The target is cytochrome c from a Gammaproteobacteria bacterium.

Target sequence: MRFSTTAACAAWLALIVGCARTSEPTTNAFKTSTDDIEYLMHYVLEPSAEKIWDSAGSIVTAAGEETLHPTTEEGWIAIEHAAAVISESGNLLMIPGRAAPAPDWTEYSQGLVDTGKTVLEAAKAKDPDALFETGGHLYNVCVACHQVYWREAPQRP

Starting minibinder: QEKPKLFFQESTKTAYLLHEGELRIFNPNLTREQIEDEAEEYGPLFYLANEKEIEELKAYVKSLQ

All structures and binding outcomes here are computer predictions, and none has been measured.

Q: The binder's Leu23, in its third strand, forms a backbone hydrogen bond with the target's Val60 and rests its side chain against the same residue. What does L23N do?

A: The modelled interaction gets much weaker, and the variant has no reliable docking position. Asparagine is close to leucine in size, but its polar amide is probably a poor neighbor for a hydrophobic valine. The starting design remains the running best.

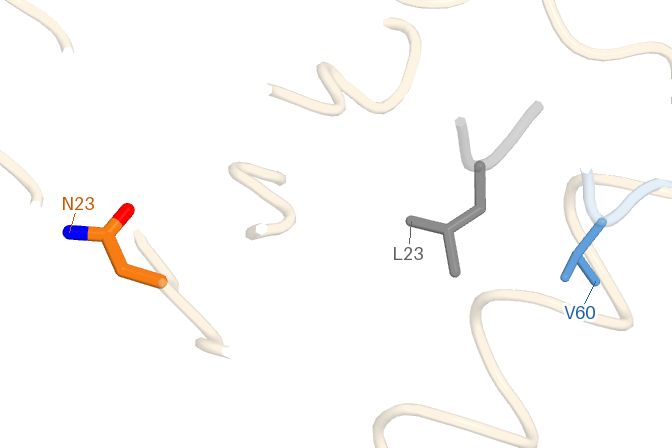
L23N beside the target's Val60, with the variant laid onto the earlier pose, the old side chain in gray, the new one in orange and the target in blue. Dashes in these pictures mark polar contacts in a single prediction; the text goes by what most predictions agree on, which may be fewer bonds.

Q: The binder's Asn27 lies against the target's Phe132, and the adjacent loop residue Pro28 grazes the target's Gly136 and Asn140. How do N27D and P28E fare together?

A: They are predicted to diminish binding sharply, leaving no dependable pose. Adjacent negative charges may be costly to bury against this largely uncharged patch, though either edit could be responsible. Neither is kept.

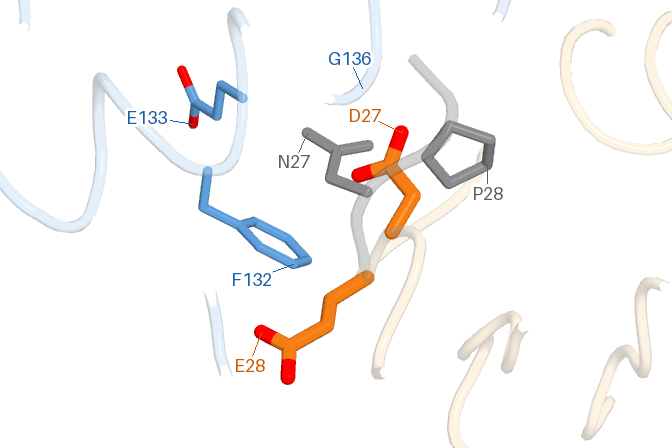
N27D and P28E with the target's Phe132, Glu133 and Gly136.

Q: The binder's loop residue Gly21 just reaches the target's Val60 and Thr61, while Val61, in the binder's second helix, sits firmly against both. What follows from G21L with V61H?

A: The pair is computed to be strongly unfavorable and is dropped. The model cannot place the variant with confidence. Leucine may restrict a turn that needs glycine's flexibility, or the larger, more polar histidine may fit badly where valine sat.

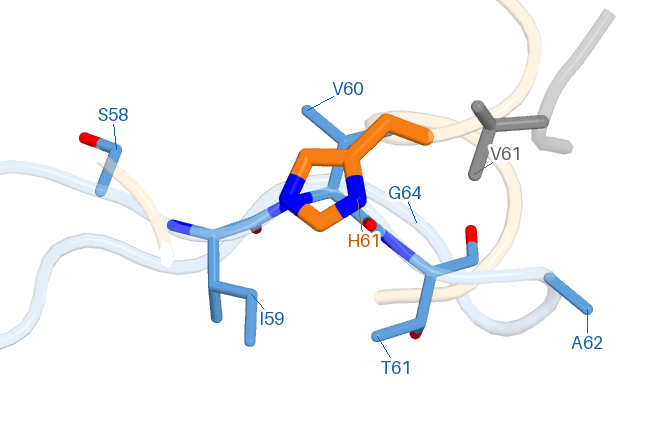
V61H, laid onto the earlier pose, with the target's Ser58 through Ala62 and Gly64.

Q: The binder's loop residue Leu30 leans on the target's Asn140, and Glu38, in the binder's first helix, on the target's Val143. What happens with L30K and E38Q?

A: Predicted binding falls steeply, again without a trustworthy pose. Lysine puts a charge in place of a hydrophobic contact, and glutamine removes a charge nearby. Either could unsettle this region, and the starting design stays.

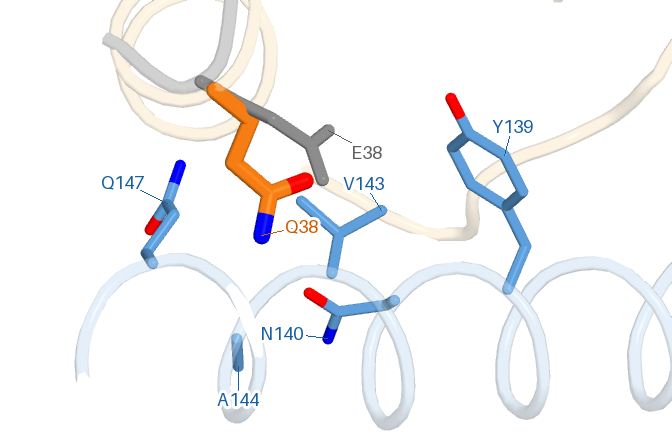
E38Q, laid onto the earlier pose, with the target's Tyr139, Asn140, Val143, Ala144 and Gln147.

Q: Asp37, in the binder's first helix, makes only glancing contact with the target's Gln147. Does D37H matter?

A: It is predicted to boost binding greatly, and this variant becomes the running best. His37 also only brushes Gln147, so the contacts do not explain the gain. One possibility is that a mostly neutral ring suits this edge of the interface better than a carboxylate does.

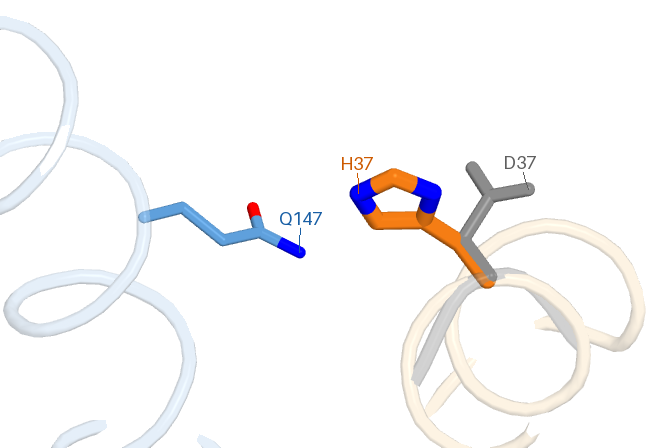
D37H near the target's Gln147, with the old binder laid onto the new pose.

Q: In the running best, Gln9 in the binder's first strand has no lasting contact with the target, and Tyr42 in its first helix skims the target's Trp150. What comes of Q9N and Y42E?

A: The modelled interaction gets stronger, and both edits are carried forward. Neither new residue touches the target consistently. The effect may be indirect, through the binder's fold or surface charge, and cannot be assigned to one edit.

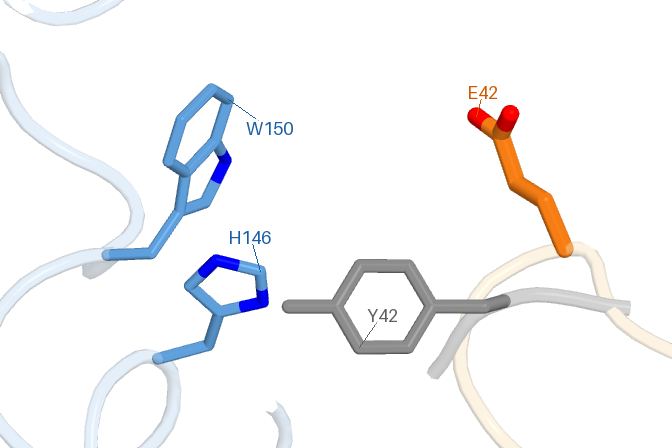
Y42E with the target's His146 and Trp150.

Q: The binder's Leu30 now nestles among the target's Tyr139, Asn140 and Val143. What is the effect of L30F?

A: The edit is computed to be highly unfavorable and is discarded. Phe30 keeps only the Tyr139 contact. The binder's Asn27 also comes away from the target's Gly136, and its Asn29 from the target's Asn140. The broad, rigid ring probably cannot fit where leucine does and displaces the loop, so hydrophobicity alone seems insufficient here.

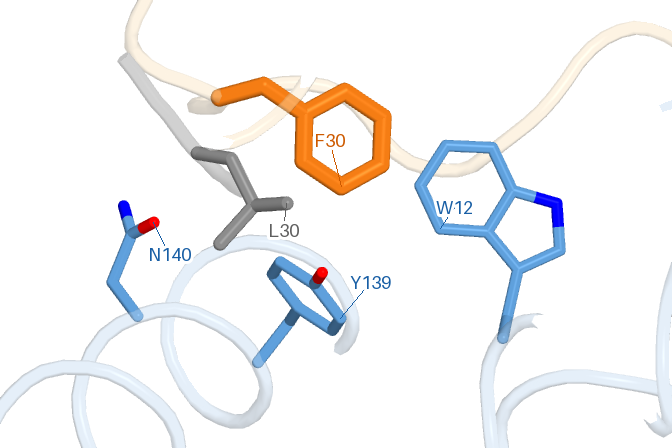
L30F with the target's Trp12, Tyr139 and Asn140, the old binder laid onto the new pose.

Q: The binder's Pro28 rests on the target's Tyr139 in the running best. How does P28K compare?

A: The modelled interaction gets weaker, so proline stays. Lys28 lies against the target's Phe132 instead. The binder's His37 gains contact with the target's Gln147, but its Asn27 loses a hydrogen bond to the target's Phe132 backbone, and its Leu23 and Asn29 stop packing against the target's Val60 and Gly136, respectively. A long, charged side chain appears to shift the whole binder.

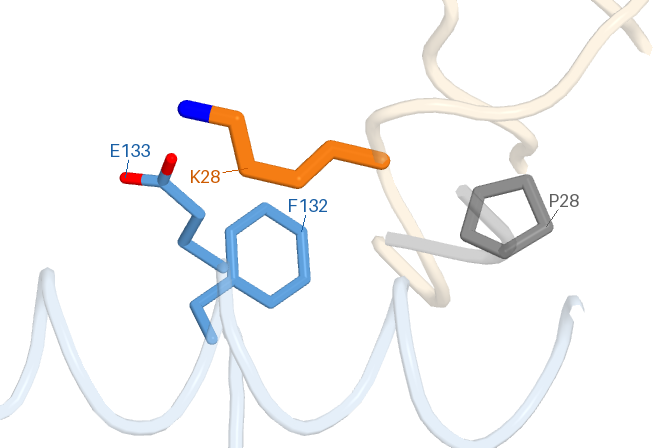
P28K with the target's Phe132 and Glu133, the old binder laid onto the new pose.

Q: Phe26, in the binder's third strand, lightly touches the target's Phe132 and Tyr139. What does F26L change?

A: It is predicted to diminish binding and is not kept. Leu26 retains a faint contact with Phe132 but no longer reaches Tyr139. The aromatic ring probably spans the gap between these target rings better than the smaller leucine.

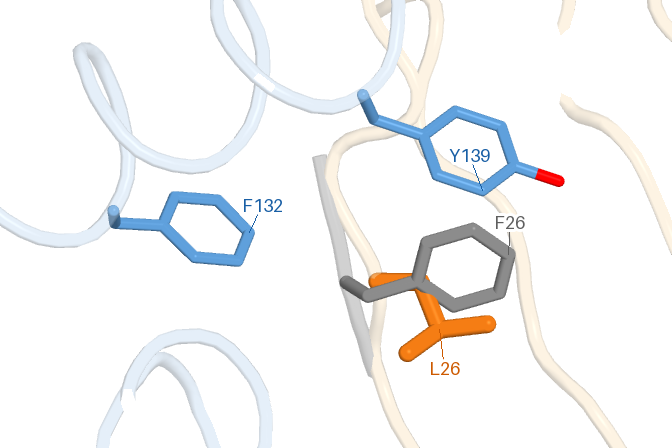
F26L with the target's Phe132 and Tyr139.

Q: The binder's Leu23 pairs with and packs against the target's Val60, while its Leu30 meets the target's Tyr139, Asn140 and Val143. What about L23A together with L30H?

A: The modelled interaction gets far weaker, no convincing pose emerges, and both edits are dropped. Alanine offers Val60 less hydrophobic surface, and histidine puts a polar ring where phenylalanine already fared poorly. Both are plausible causes.

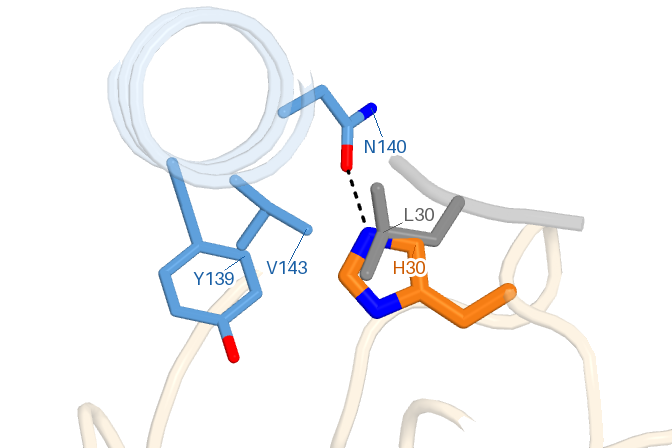
L30H with the target's Tyr139, Asn140 and Val143.

Q: The binder's Pro28 still sits against the target's Tyr139. What happens with P28A?

A: The edit is computed to be favorable and joins the running best. Ala28 keeps the Tyr139 contact. New hydrogen bonds link the binder's Arg24 to the target's Ala56 backbone and the binder's Gln34 backbone to the target's Gln147, although the binder's Asn29 stops packing on the target's Asn140. Alanine may let the loop relax while still fitting a tight space.

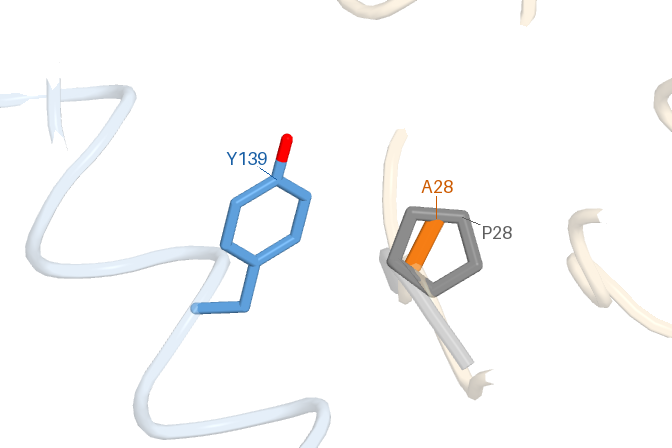
P28A beside the target's Tyr139.

Q: Glu22, in the binder's third strand, lies across the target's Ile59 and Thr61, and the binder's Ala28 touches the target's Tyr139. How do E22D and A28F fare?

A: Together they are predicted to diminish binding, and neither is retained. The shorter Asp22 reaches Ile59 but not Thr61, while Phe28 still contacts Tyr139. The cost could come from lost reach at 22, crowding at 28, or both.

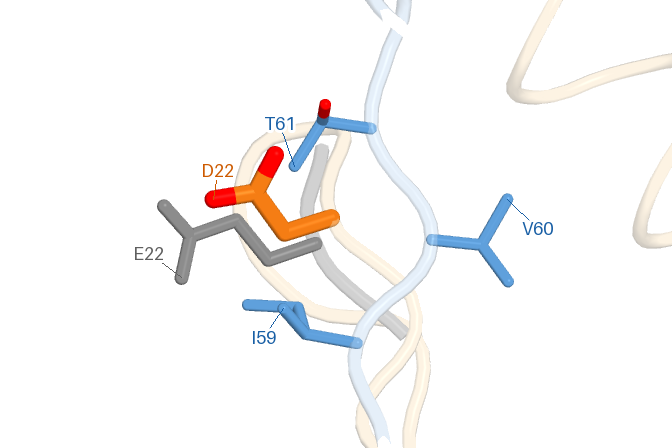
E22D with the target's Ile59, Val60 and Thr61.

Q: The binder's Leu23 and Val61 both press on the target's Val60, with Leu23 also bonding to its backbone and Val61 also meeting the target's Thr61. What results from L23I and V61W?

A: The modelled interaction gets weaker, leaving the running best unchanged. Ile23 preserves leucine's contacts, but Trp61 only grazes Val60 and misses Thr61. The binder's Lys62 leaves the target's Gly64, and its Gln34 and His37 lose their hydrogen bonds to the target's Gln147. Tryptophan's bulk is the likelier cause, though neither edit is tested alone.

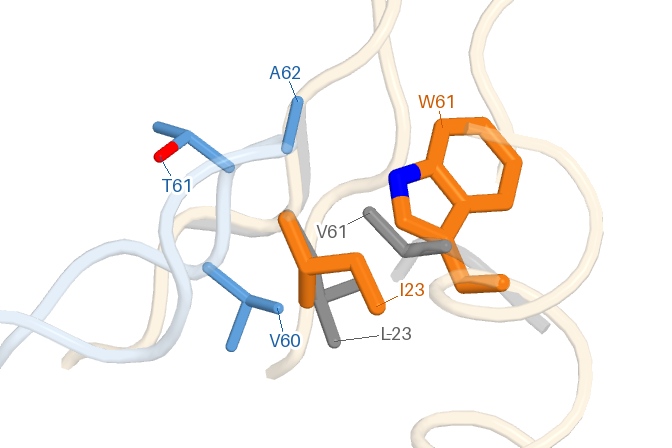
L23I and V61W with the target's Val60, Thr61 and Ala62.

Q: By now the binder's His37 both lies against the target's Gln147 and hydrogen-bonds to it. What does H37E do?

A: It is computed to be unfavorable, so histidine stays. Glu37 touches Gln147 without the hydrogen bond, and the binder's Arg24 loses its bond to the target's Ala56 backbone. Both acidic residues seen here trail histidine, suggesting that this position prefers a mostly neutral, hydrogen-bonding ring.

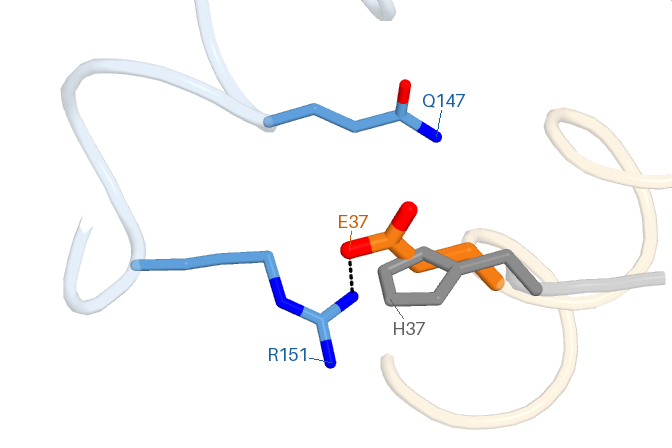
H37E with the target's Gln147 and Arg151.

Q: The binder's Leu23 holds the target's Val60 through backbone and side chain. The binder's loop residue Asn29 touches the target's Gly136, and its backbone hydrogen-bonds to the target's Asn140. What follows from L23G with N29H?

A: Predicted binding diminishes, and the pair is set aside. Gly23 keeps the backbone bond but has no side chain to cover Val60. His29 keeps asparagine's contacts and adds packing and a hydrogen bond with the target's His137. The binder's Lys58 gains packing on the target's Glu65, while its Glu22 leaves the target's Ile59. Losses along the strand may outweigh the additions, so N29H alone remains an open question.

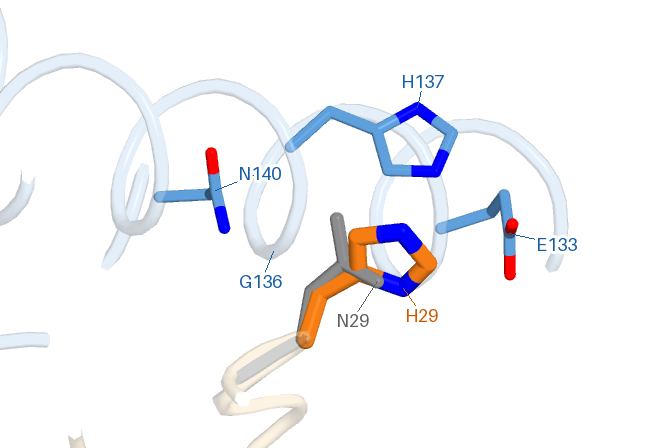
N29H with the target's Glu133, Gly136, His137 and Asn140.

Q: The binder's Ala28 presents its methyl group to the target's Tyr139. How does A28V compare?

A: The modelled interaction gets weaker, and alanine is retained. Val28 still meets Tyr139, but the binder's Gln34 loses its backbone hydrogen bond to the target's Gln147. Even a small branched side chain seems to nudge the loop, consistent with every larger residue tried here trailing alanine.

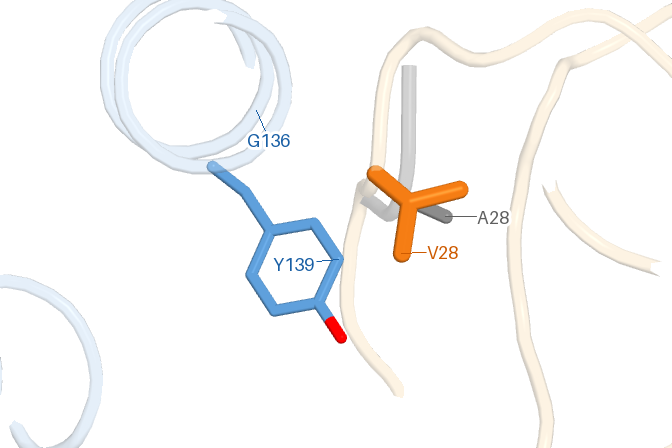
A28V with the target's Gly136 and Tyr139.

Q: Glu36, in the binder's first helix, has no steady contact with the target. What comes of E36K?

A: Predicted binding is essentially unchanged, and the edit is not adopted. Lys36 also stays clear of the target, which probably explains why the charge reversal is tolerated. The hydrogen bond from the binder's Gln34 backbone to the target's Gln147 disappears, suggesting that this bond alone is not decisive.

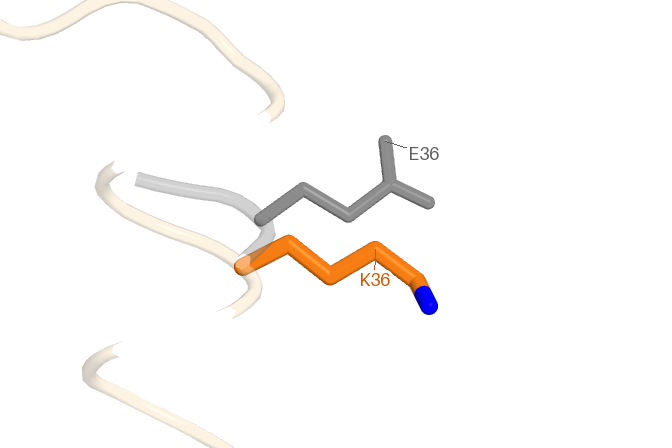
E36K, with no target residue close enough to be drawn.

The best design overall carries Q9N, P28A, D37H and Y42E. It has a confidently modelled interface and is predicted to bind much more strongly than the starting design.

Final sequence: QEKPKLFFNESTKTAYLLHEGELRIFNANLTREQIEHEAEEEGPLFYLANEKEIEELKAYVKSLQ

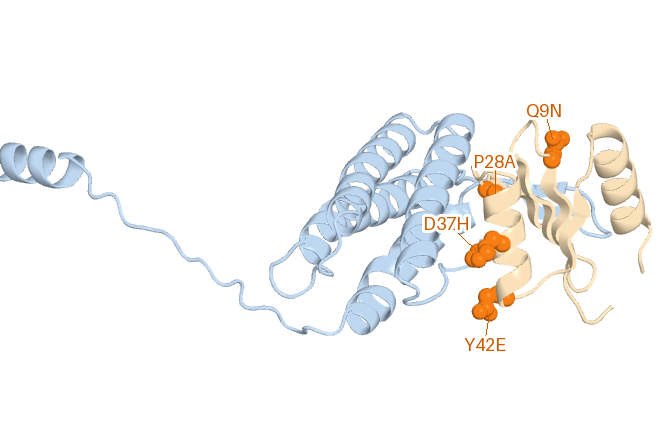
The whole final complex, with the target in pale blue, the binder in pale orange and the side chains that differ from the start as orange spheres.

The predictions favor a binder that pairs with the target's exposed strand, using backbone hydrogen bonds from its Leu23 and Ile25 to the target's Val60 and Ser58. The target's Val60 appears to want hydrophobic cover of moderate size, supplied by the binder's Leu23 and Val61. Around this core, the binder's Glu22 spans the target's Ile59 and Thr61, its Arg24 bonds to the target's Trp53 and Ala56 backbones, and its Lys58 forms a salt bridge with the target's Glu65.

Along the target's helical face, from Phe132 to Gln147, the predictions favor an aromatic ring at binder position 26, a small alanine at 28 and leucine at 30, all meeting the target's Tyr139. The binder's Asn27 and Asn29 add hydrogen bonds, and histidine at 37, the largest computed gain, joins the binder's Glu38 in engaging the target's Gln147.

Single edits argue against a polar amide at binder position 23, a smaller aliphatic residue at 26, branched or long charged side chains at 28, a bulky ring at 30 and an acid at 37. Paired edits suggest, less firmly, avoiding negative charge at 27 and 28 and large rings at 61.